# A minibinder at the strand edge of a GNAT acetyltransferase

The target is a Bacteroidota acetyltransferase of the GNAT family: MKYLIRKCEERDLENLISLCAKHAAYEQAAHSQTGKAEALKHLLFKENPPLFCWIIDIDRQAAGYFSYTFDYSTWDAQNFLYLDCLYIEANFRGLGIGEEVFKKLRRIAEQENCINIQWQTPSSNEAAIRFYHRMGAQSFQKQRFCLRIAAKDERP

The starting design is a 64-residue minibinder: ENVFAEQMDDDDFRSAGLAPPPLADDEVGYGFEDDAGRMRFVVAPRDASDEEVIALVRAEKRRS

Predicted starting complex, target first:
Amino acid sequence: MKYLIRKCEERDLENLISLCAKHAAYEQAAHSQTGKAEALKHLLFKENPPLFCWIIDIDRQAAGYFSYTFDYSTWDAQNFLYLDCLYIEANFRGLGIGEEVFKKLRRIAEQENCINIQWQTPSSNEAAIRFYHRMGAQSFQKQRFCLRIAAKDERP
Amino acid sequence: ENVFAEQMDDDDFRSAGLAPPPLADDEVGYGFEDDAGRMRFVVAPRDASDEEVIALVRAEKRRS
């Protein structure tokens, strides 16, 4: 099997949007594609982007992606890498690709002097949770709160 | 045979103990581990297909 991990480029936007939709469906989350290509273009390809995205090419297909941000911990007085998304299409799971992605993420976190890598996954995603534990990650249960902010076109 | 490579920037090269190669704007570096666990690399056009990059990696692995 042949695969590459490479930075997402503008030519990948259509495939990235498709992968995001598949990822959301896999996690049983609501997802809208409206306006996402333009929004992601501005987030990913501007100078000093706040969001970073990589493509996983497998056998001539964009078959996965991961994205991350950097954030700060007041308690640690240090930055950390926040893994926003990691998705690999079902046909390509269990082949060690996720392990290589985490090796890359660890290298990025070390280069940026991050204290750790943090992420979340739905508690129903038992396969992913088992994978993360096998890699030595510790899991903690917290409630995630979301307070909706009305879009500008919905405000009086 | 599993063939894997990852895109590398100058910081990646330095972290691997490699001198960063001079890359033109239309070039990218790809790193891989050889059978001895050493990090090695190839330089490919930015618009290279994954098949073209993998071919370069295979050729470089054969060079010792």

The binder's first strand pairs with the target's N-terminal strand through backbone hydrogen bonds to target M1, Y3 and I5. On one side, acidic binder residues face a target helix carrying K104, R107 and Q111. On the other, the binder's second helix covers target L4 and reaches the loop around R60.

Changes in binding reflect how a structure prediction model rates each variant's interface, so structures and outcomes alike are computed, not measured. Each round mutates the best binder so far, the incumbent.

## The paired strands and their flanks

Round 1 combines E6A, Y30R, R46N and D50L. Binder E6 forms salt bridges with target K104 and R107, Y30 rests on target R6, R46 pairs with target E9, and D50 lies against target L4, D57 and R60. Predicted affinity falls sharply, and the binder cannot be placed reliably. Losing charge pairs at separate sites is a plausible cause.

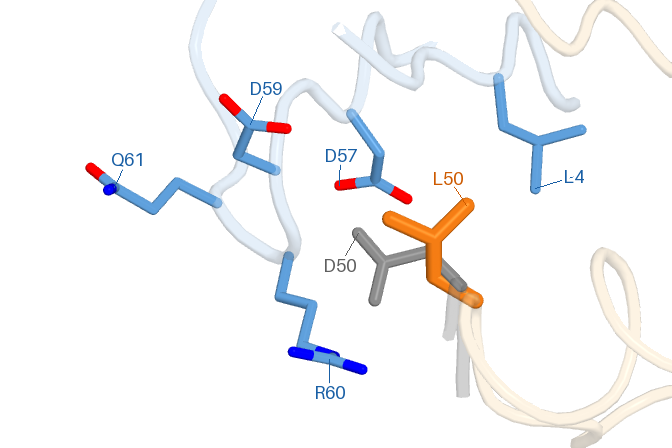
D50L is shown near target L4, D57 and R60, with the old side chain gray, the new one orange and target residues blue. These views use one predicted model apiece and draw its polar contacts as dashes; a bond that most other predictions lack is treated as absent in the text.

Round 2 tries A5Y, A19E and Y30L. The A5 backbone bonds to target Y3 and I5, A19 has no steady partner, and Y30 touches target R6. The variant is predicted to bind worse. Its pose is uncertain, so contacts cannot explain the drop.

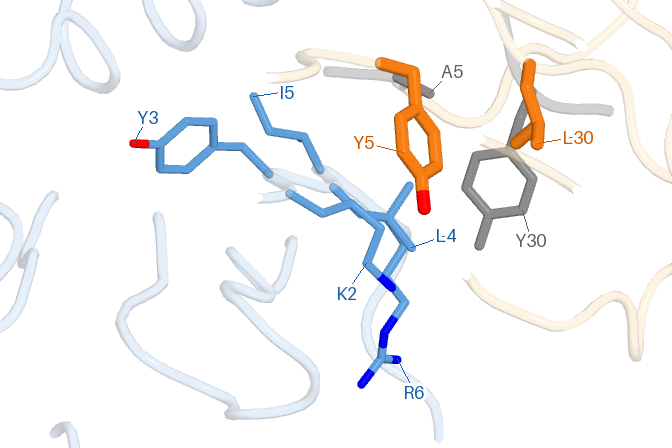
A5Y and Y30L appear beside the target strand from K2 to R6.

Round 3 makes A5S in the pairing strand, D12N where aspartate bonds to target K104 and Q111, and V53L over target L4. The modelled interaction gets much weaker, with no dependable pose. Asparagine cannot keep a salt bridge, and leucine may crowd L4.

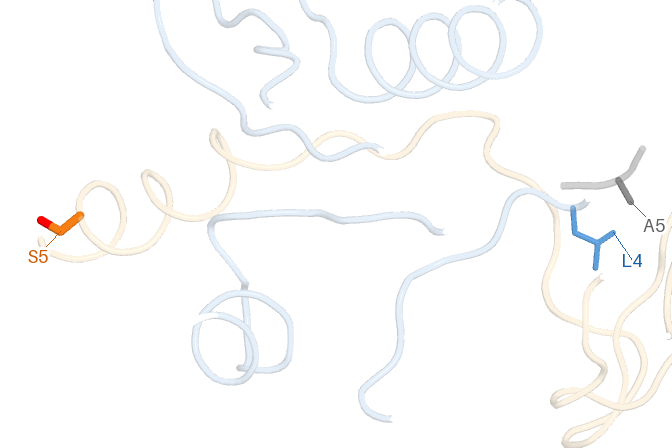
A5S is shown near target L4, with the variant laid onto the incumbent's pose.

Round 4 brings Q7M, S15E and V53A. Binder Q7 lies against target R6, K7 and W54 and hydrogen-bonds to the K7 backbone; S15 grazes target Q111, and V53 covers target L4. The variant scores far below the incumbent and has no clear placement. Methionine lacks glutamine's hydrogen-bonding amide, and alanine probably leaves L4 less covered.

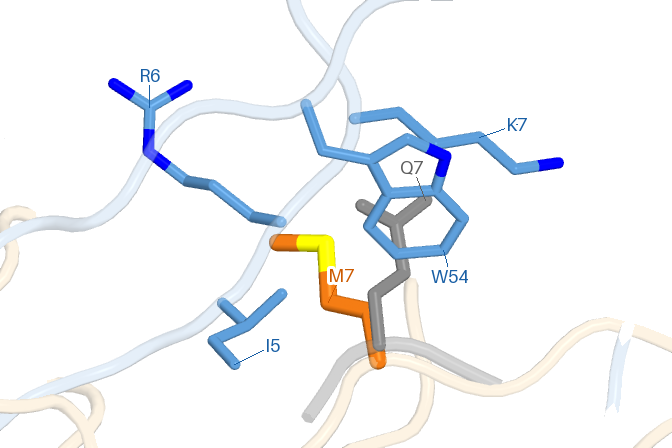
Q7M is overlaid on the incumbent's pose beside target I5, R6, K7 and W54.

Round 5 tests F4I, M8F, D12E and S15R. Binder F4 nestles against target Y3, I5 and E100, M8 has no lasting contact, and D12 and S15 face the target helix. Predicted binding is weaker, and the pose is unresolved. Losing the aromatic ring could matter, as could bringing arginine near an already basic helix.

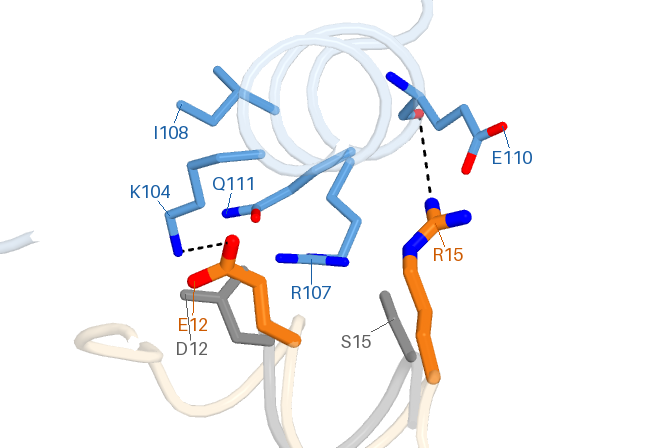
D12E and S15R are drawn with target K104, R107 and Q111.

Round 6 introduces E6S, D12I and R58F. Both acids pair with target K104, while R58 sits against the like-charged target K2. Predicted affinity falls, and no trustworthy complex emerges. Any relief from repulsion at K2 seems too small to offset removing the acids.

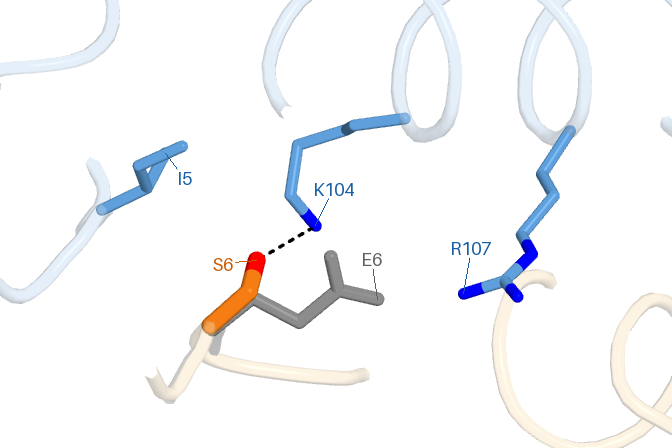
E6S is shown with target I5, K104 and R107.

Round 7 applies E1R, F4M and Q7I. The E1 backbone bonds to target M1, while F4 and Q7 lay their side chains along the target strand. The modelled interaction gets far weaker. No reliable contacts can be read, but the missing ring and amide are reasonable suspects.

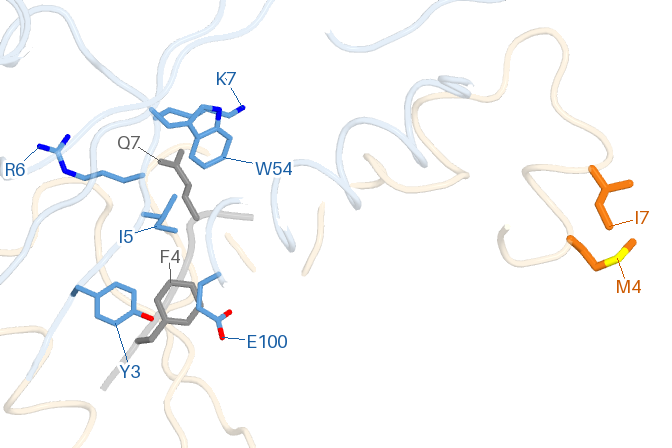
Q7I and F4M are overlaid on the incumbent's pose near target Y3, I5, K7 and W54.

Round 8 revisits those strand side chains with F4A and Q7V, adding E51A where glutamate pairs with target R60. This variant is predicted to bind much worse, and its position is uncertain. Valine generally suits strands, but that preference probably cannot replace lost packing and polar bonds.

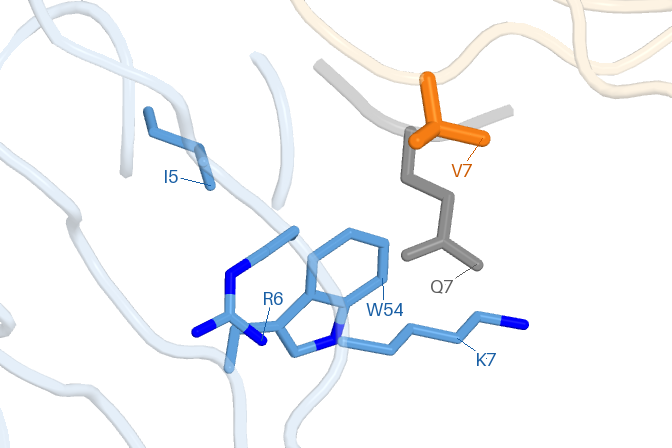
Q7V appears beside target I5, R6, K7 and W54.

Round 9 combines E1Q, V3T, F4K and E51K. Binder E1 and V3 hold the target strand through their backbones, F4 packs against it, and E51 pairs with target R60. The result scores below the incumbent, without a settled pose. Lysine may be a poor match both for the hydrophobic patch under F4 and for positively charged R60.

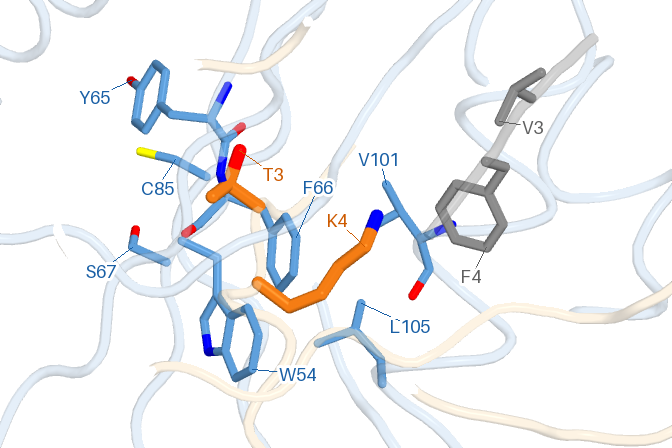
V3T and F4K are overlaid on the incumbent's pose, with target residues including W54, Y65, F66 and V101.

Round 10 makes V3Q, A5L and E6Y. Binder V3 and A5 supply backbone pairing, and E6 bridges to target K104 and R107. Predicted binding is essentially unchanged, so the incumbent stays. The pairing survives, L5 touches target K2, and Y6 lies against target I5, K104 and R107. New packing may compensate for the lost salt bridges, since lysine and arginine offer a ring long hydrocarbon stems to rest on.

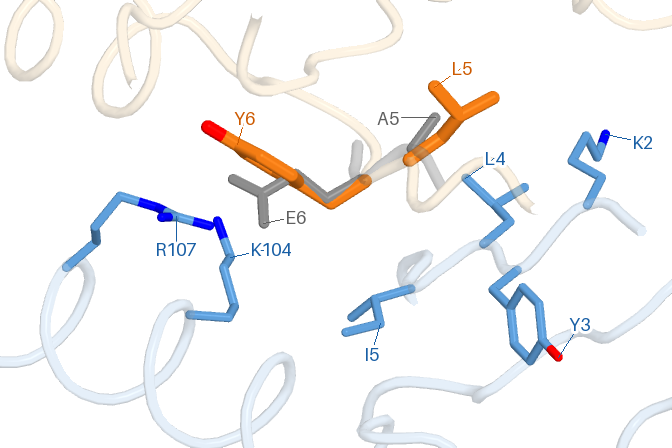
E6Y and A5L are shown with target K2, I5, K104 and R107.

Round 11 tries Q7K, S15E and R58Q. Binder Q7 bonds to the backbone of target K7, S15 skims target Q111, and R58 meets target K2. Predicted affinity falls steeply, leaving the pose in doubt. Lysine at position 7 may suffer from both the missing amide and the nearby charges of target R6 and K7.

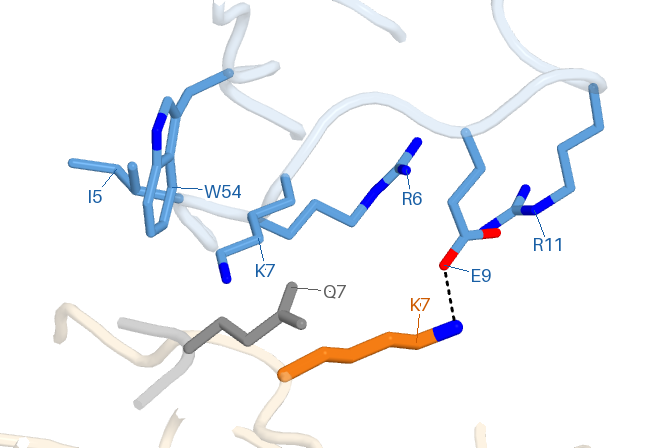
Q7K is drawn with target R6, K7, E9 and W54.

Round 12 brings E6N, D11N, Y30F and R58Y. On the target, the old residues contact the K104 and R107 pair, Q111, R6 and K2, respectively. The modelled interaction gets weaker, and no firm placement results. Reduced negative charge opposite the basic helix is one possible reason.

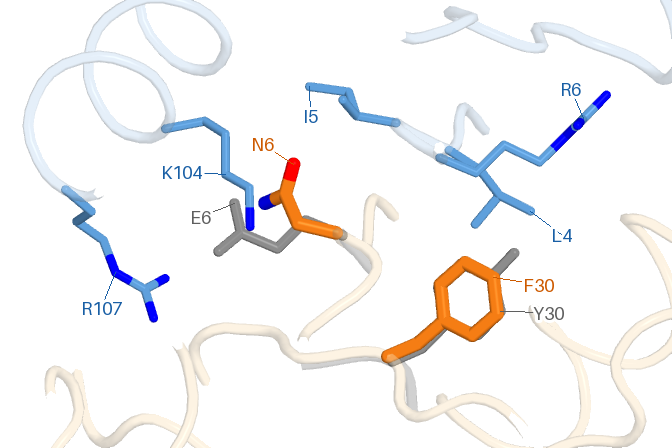
E6N and Y30F appear near target R6, K104 and R107.

Round 13 combines Q7K, Y30H, R46N and V53T. Binder Q7 and Y30 both touch target R6, R46 pairs with target E9, and V53 covers target L4. Predicted binding is much weaker. With the geometry uncertain and several contacting residues changed, no single mutation can be blamed.

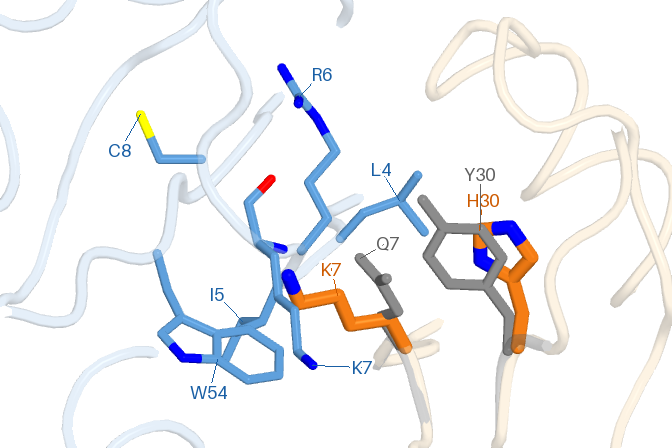
Q7K and Y30H are overlaid on the incumbent's pose beside target L4, R6, K7 and W54.

## The K104 helix and the D57 region

Round 14 tests D12E, S15H and D50A. Binder D12 bonds to target K104 and Q111, S15 brushes Q111, and D50 presses against target L4, D57 and R60. Predicted affinity rises greatly, and this variant becomes the incumbent, carrying all three mutations forward.

Binder E12 now forms salt bridges with target K104 and R107, while binder D9 picks up a hydrogen bond to Q111. A50 touches target D57, and H15 has no steady partner. Glutamate's extra reach may suit the basic pair, and alanine may relieve repulsion beside acidic D57. Neither is tested alone, and D12E also appears in the weaker round 5 variant, so it does not guarantee a gain.

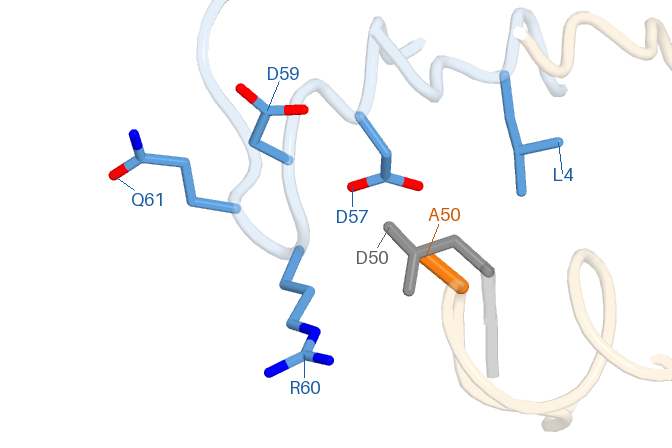
D50A is shown with target L4, D57, D59 and R60.

Round 15 makes D9E, E12Q, R46K and D47E. Binder D9 bonds to target Q111, E12 pairs with target K104 and R107, R46 pairs with target E9, and D47 just reaches target R11. The variant scores far below the new incumbent.

Binder E9 and E47 gain salt bridges to target K7 and R11, but Q12 and K46 keep only glancing contacts. The new charge pairs apparently cannot replace the old ones, even though each substitution looks conservative.

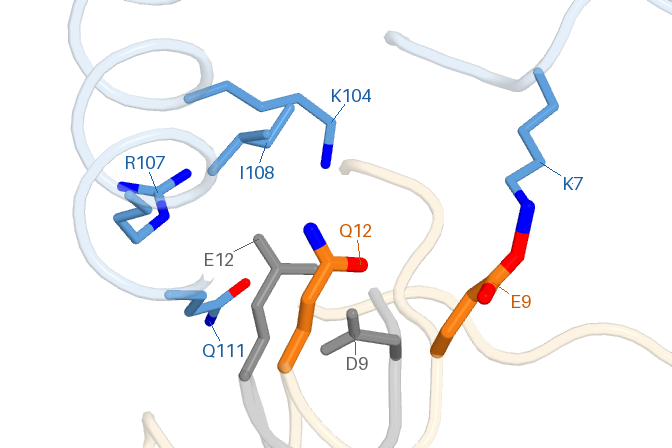
E12Q and D9E are drawn with target K7, K104, R107 and Q111.

## The D59–R60 loop and the interface rim

Round 16 introduces F32Q, E33Y, E51S and R62A. Of the old residues, only E51 steadily contacts the target, pairing with R60. The modelled interaction gets stronger, and all four mutations pass into the incumbent.

Binder S51 hydrogen-bonds to target D59 through both backbone and side chain, and Y33 leans on target R107. Elsewhere, binder D9 trades target Q111 for a salt bridge with K7. A small hydroxyl plausibly suits D59 better than another acid, and tyrosine adds packing, though their contributions cannot be separated. Q32 and A62 make no lasting target contact.

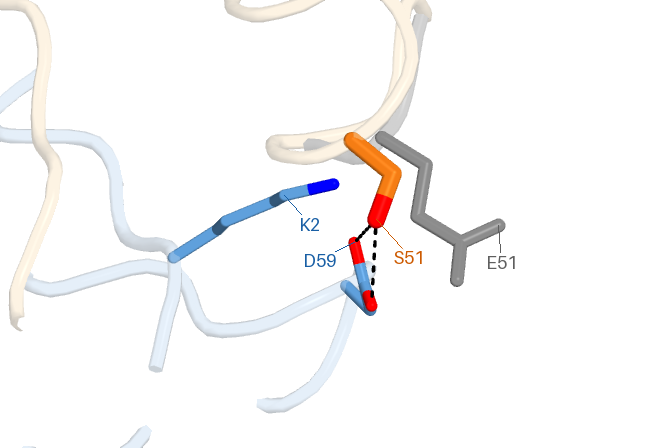
E51S is shown near target K2 and D59, with the old binder laid onto the new pose.

Round 17 applies V3I, H15D, D47F and E52K. In this incumbent, V3 pairs with the target strand, H15 rests on target Q111, and target R60 engages both the D47 backbone and the E52 carboxylate. The variant is predicted to bind far worse.

Binder I3 and F47 retain the backbone bonds, F47 adds packing on target R11, and D15 hydrogen-bonds to Q111. However, K52 loses R60, and the salt bridges from binder D9 to target K7 and binder E12 to target R107 disappear. Charge reversal beside R60 is a likely contributor.

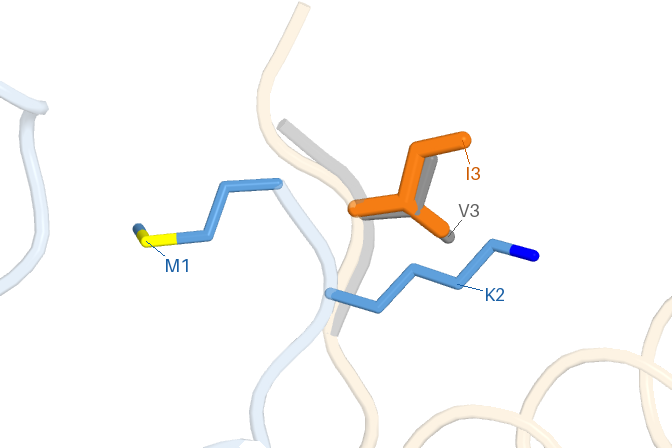
V3I appears beside target M1 and K2.

## The whole interface

The best design comes from round 16 and carries D12E, S15H, F32Q, E33Y, D50A, E51S and R62A. Its interface is confidently modelled, and it is predicted to bind far better than the start.

Its sequence is: ENVFAEQMDDDEFRHAGLAPPPLADDEVGYGQYDDAGRMRFVVAPRDASASEVIALVRAEKARS

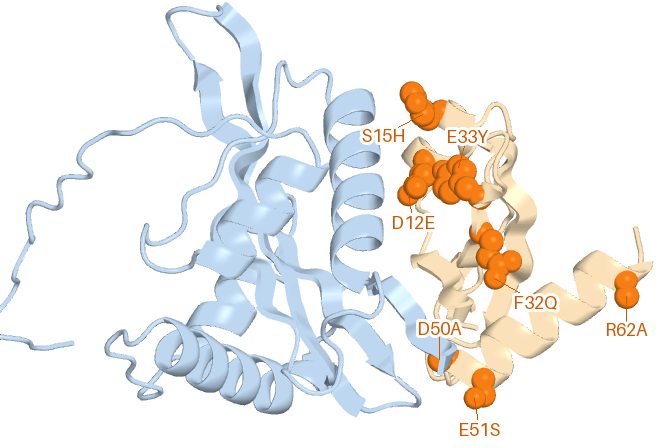
The final complex shows the target in pale blue and the binder in pale orange, with side chains that differ from the start as orange spheres.

The predictions favor a binder that extends the target's sheet through backbone bonds at positions 1, 3, 5 and 7. Positions 3 and 5 can accept other side chains. Aromatic F4 and the amide of Q7 look worth keeping: every variant that changes either is predicted to bind worse, though always alongside other mutations.

Around that strand, the predictions favor matched charges: binder E6 and E12 facing target K104 and R107, D9 facing K7, R46 facing E9, and E52 facing R60. Tyrosine packing may substitute at position 6. The favored design also has small residues, A50 and S51, beside target D57 and D59, valine at 53 over target L4, and tyrosines at 30 and 33 against target R6 and R107.

The predictions argue against neutralizing position 12, replacing R46 or V53, or placing positive charge opposite the target's basic residues, particularly at binder positions 7 and 52.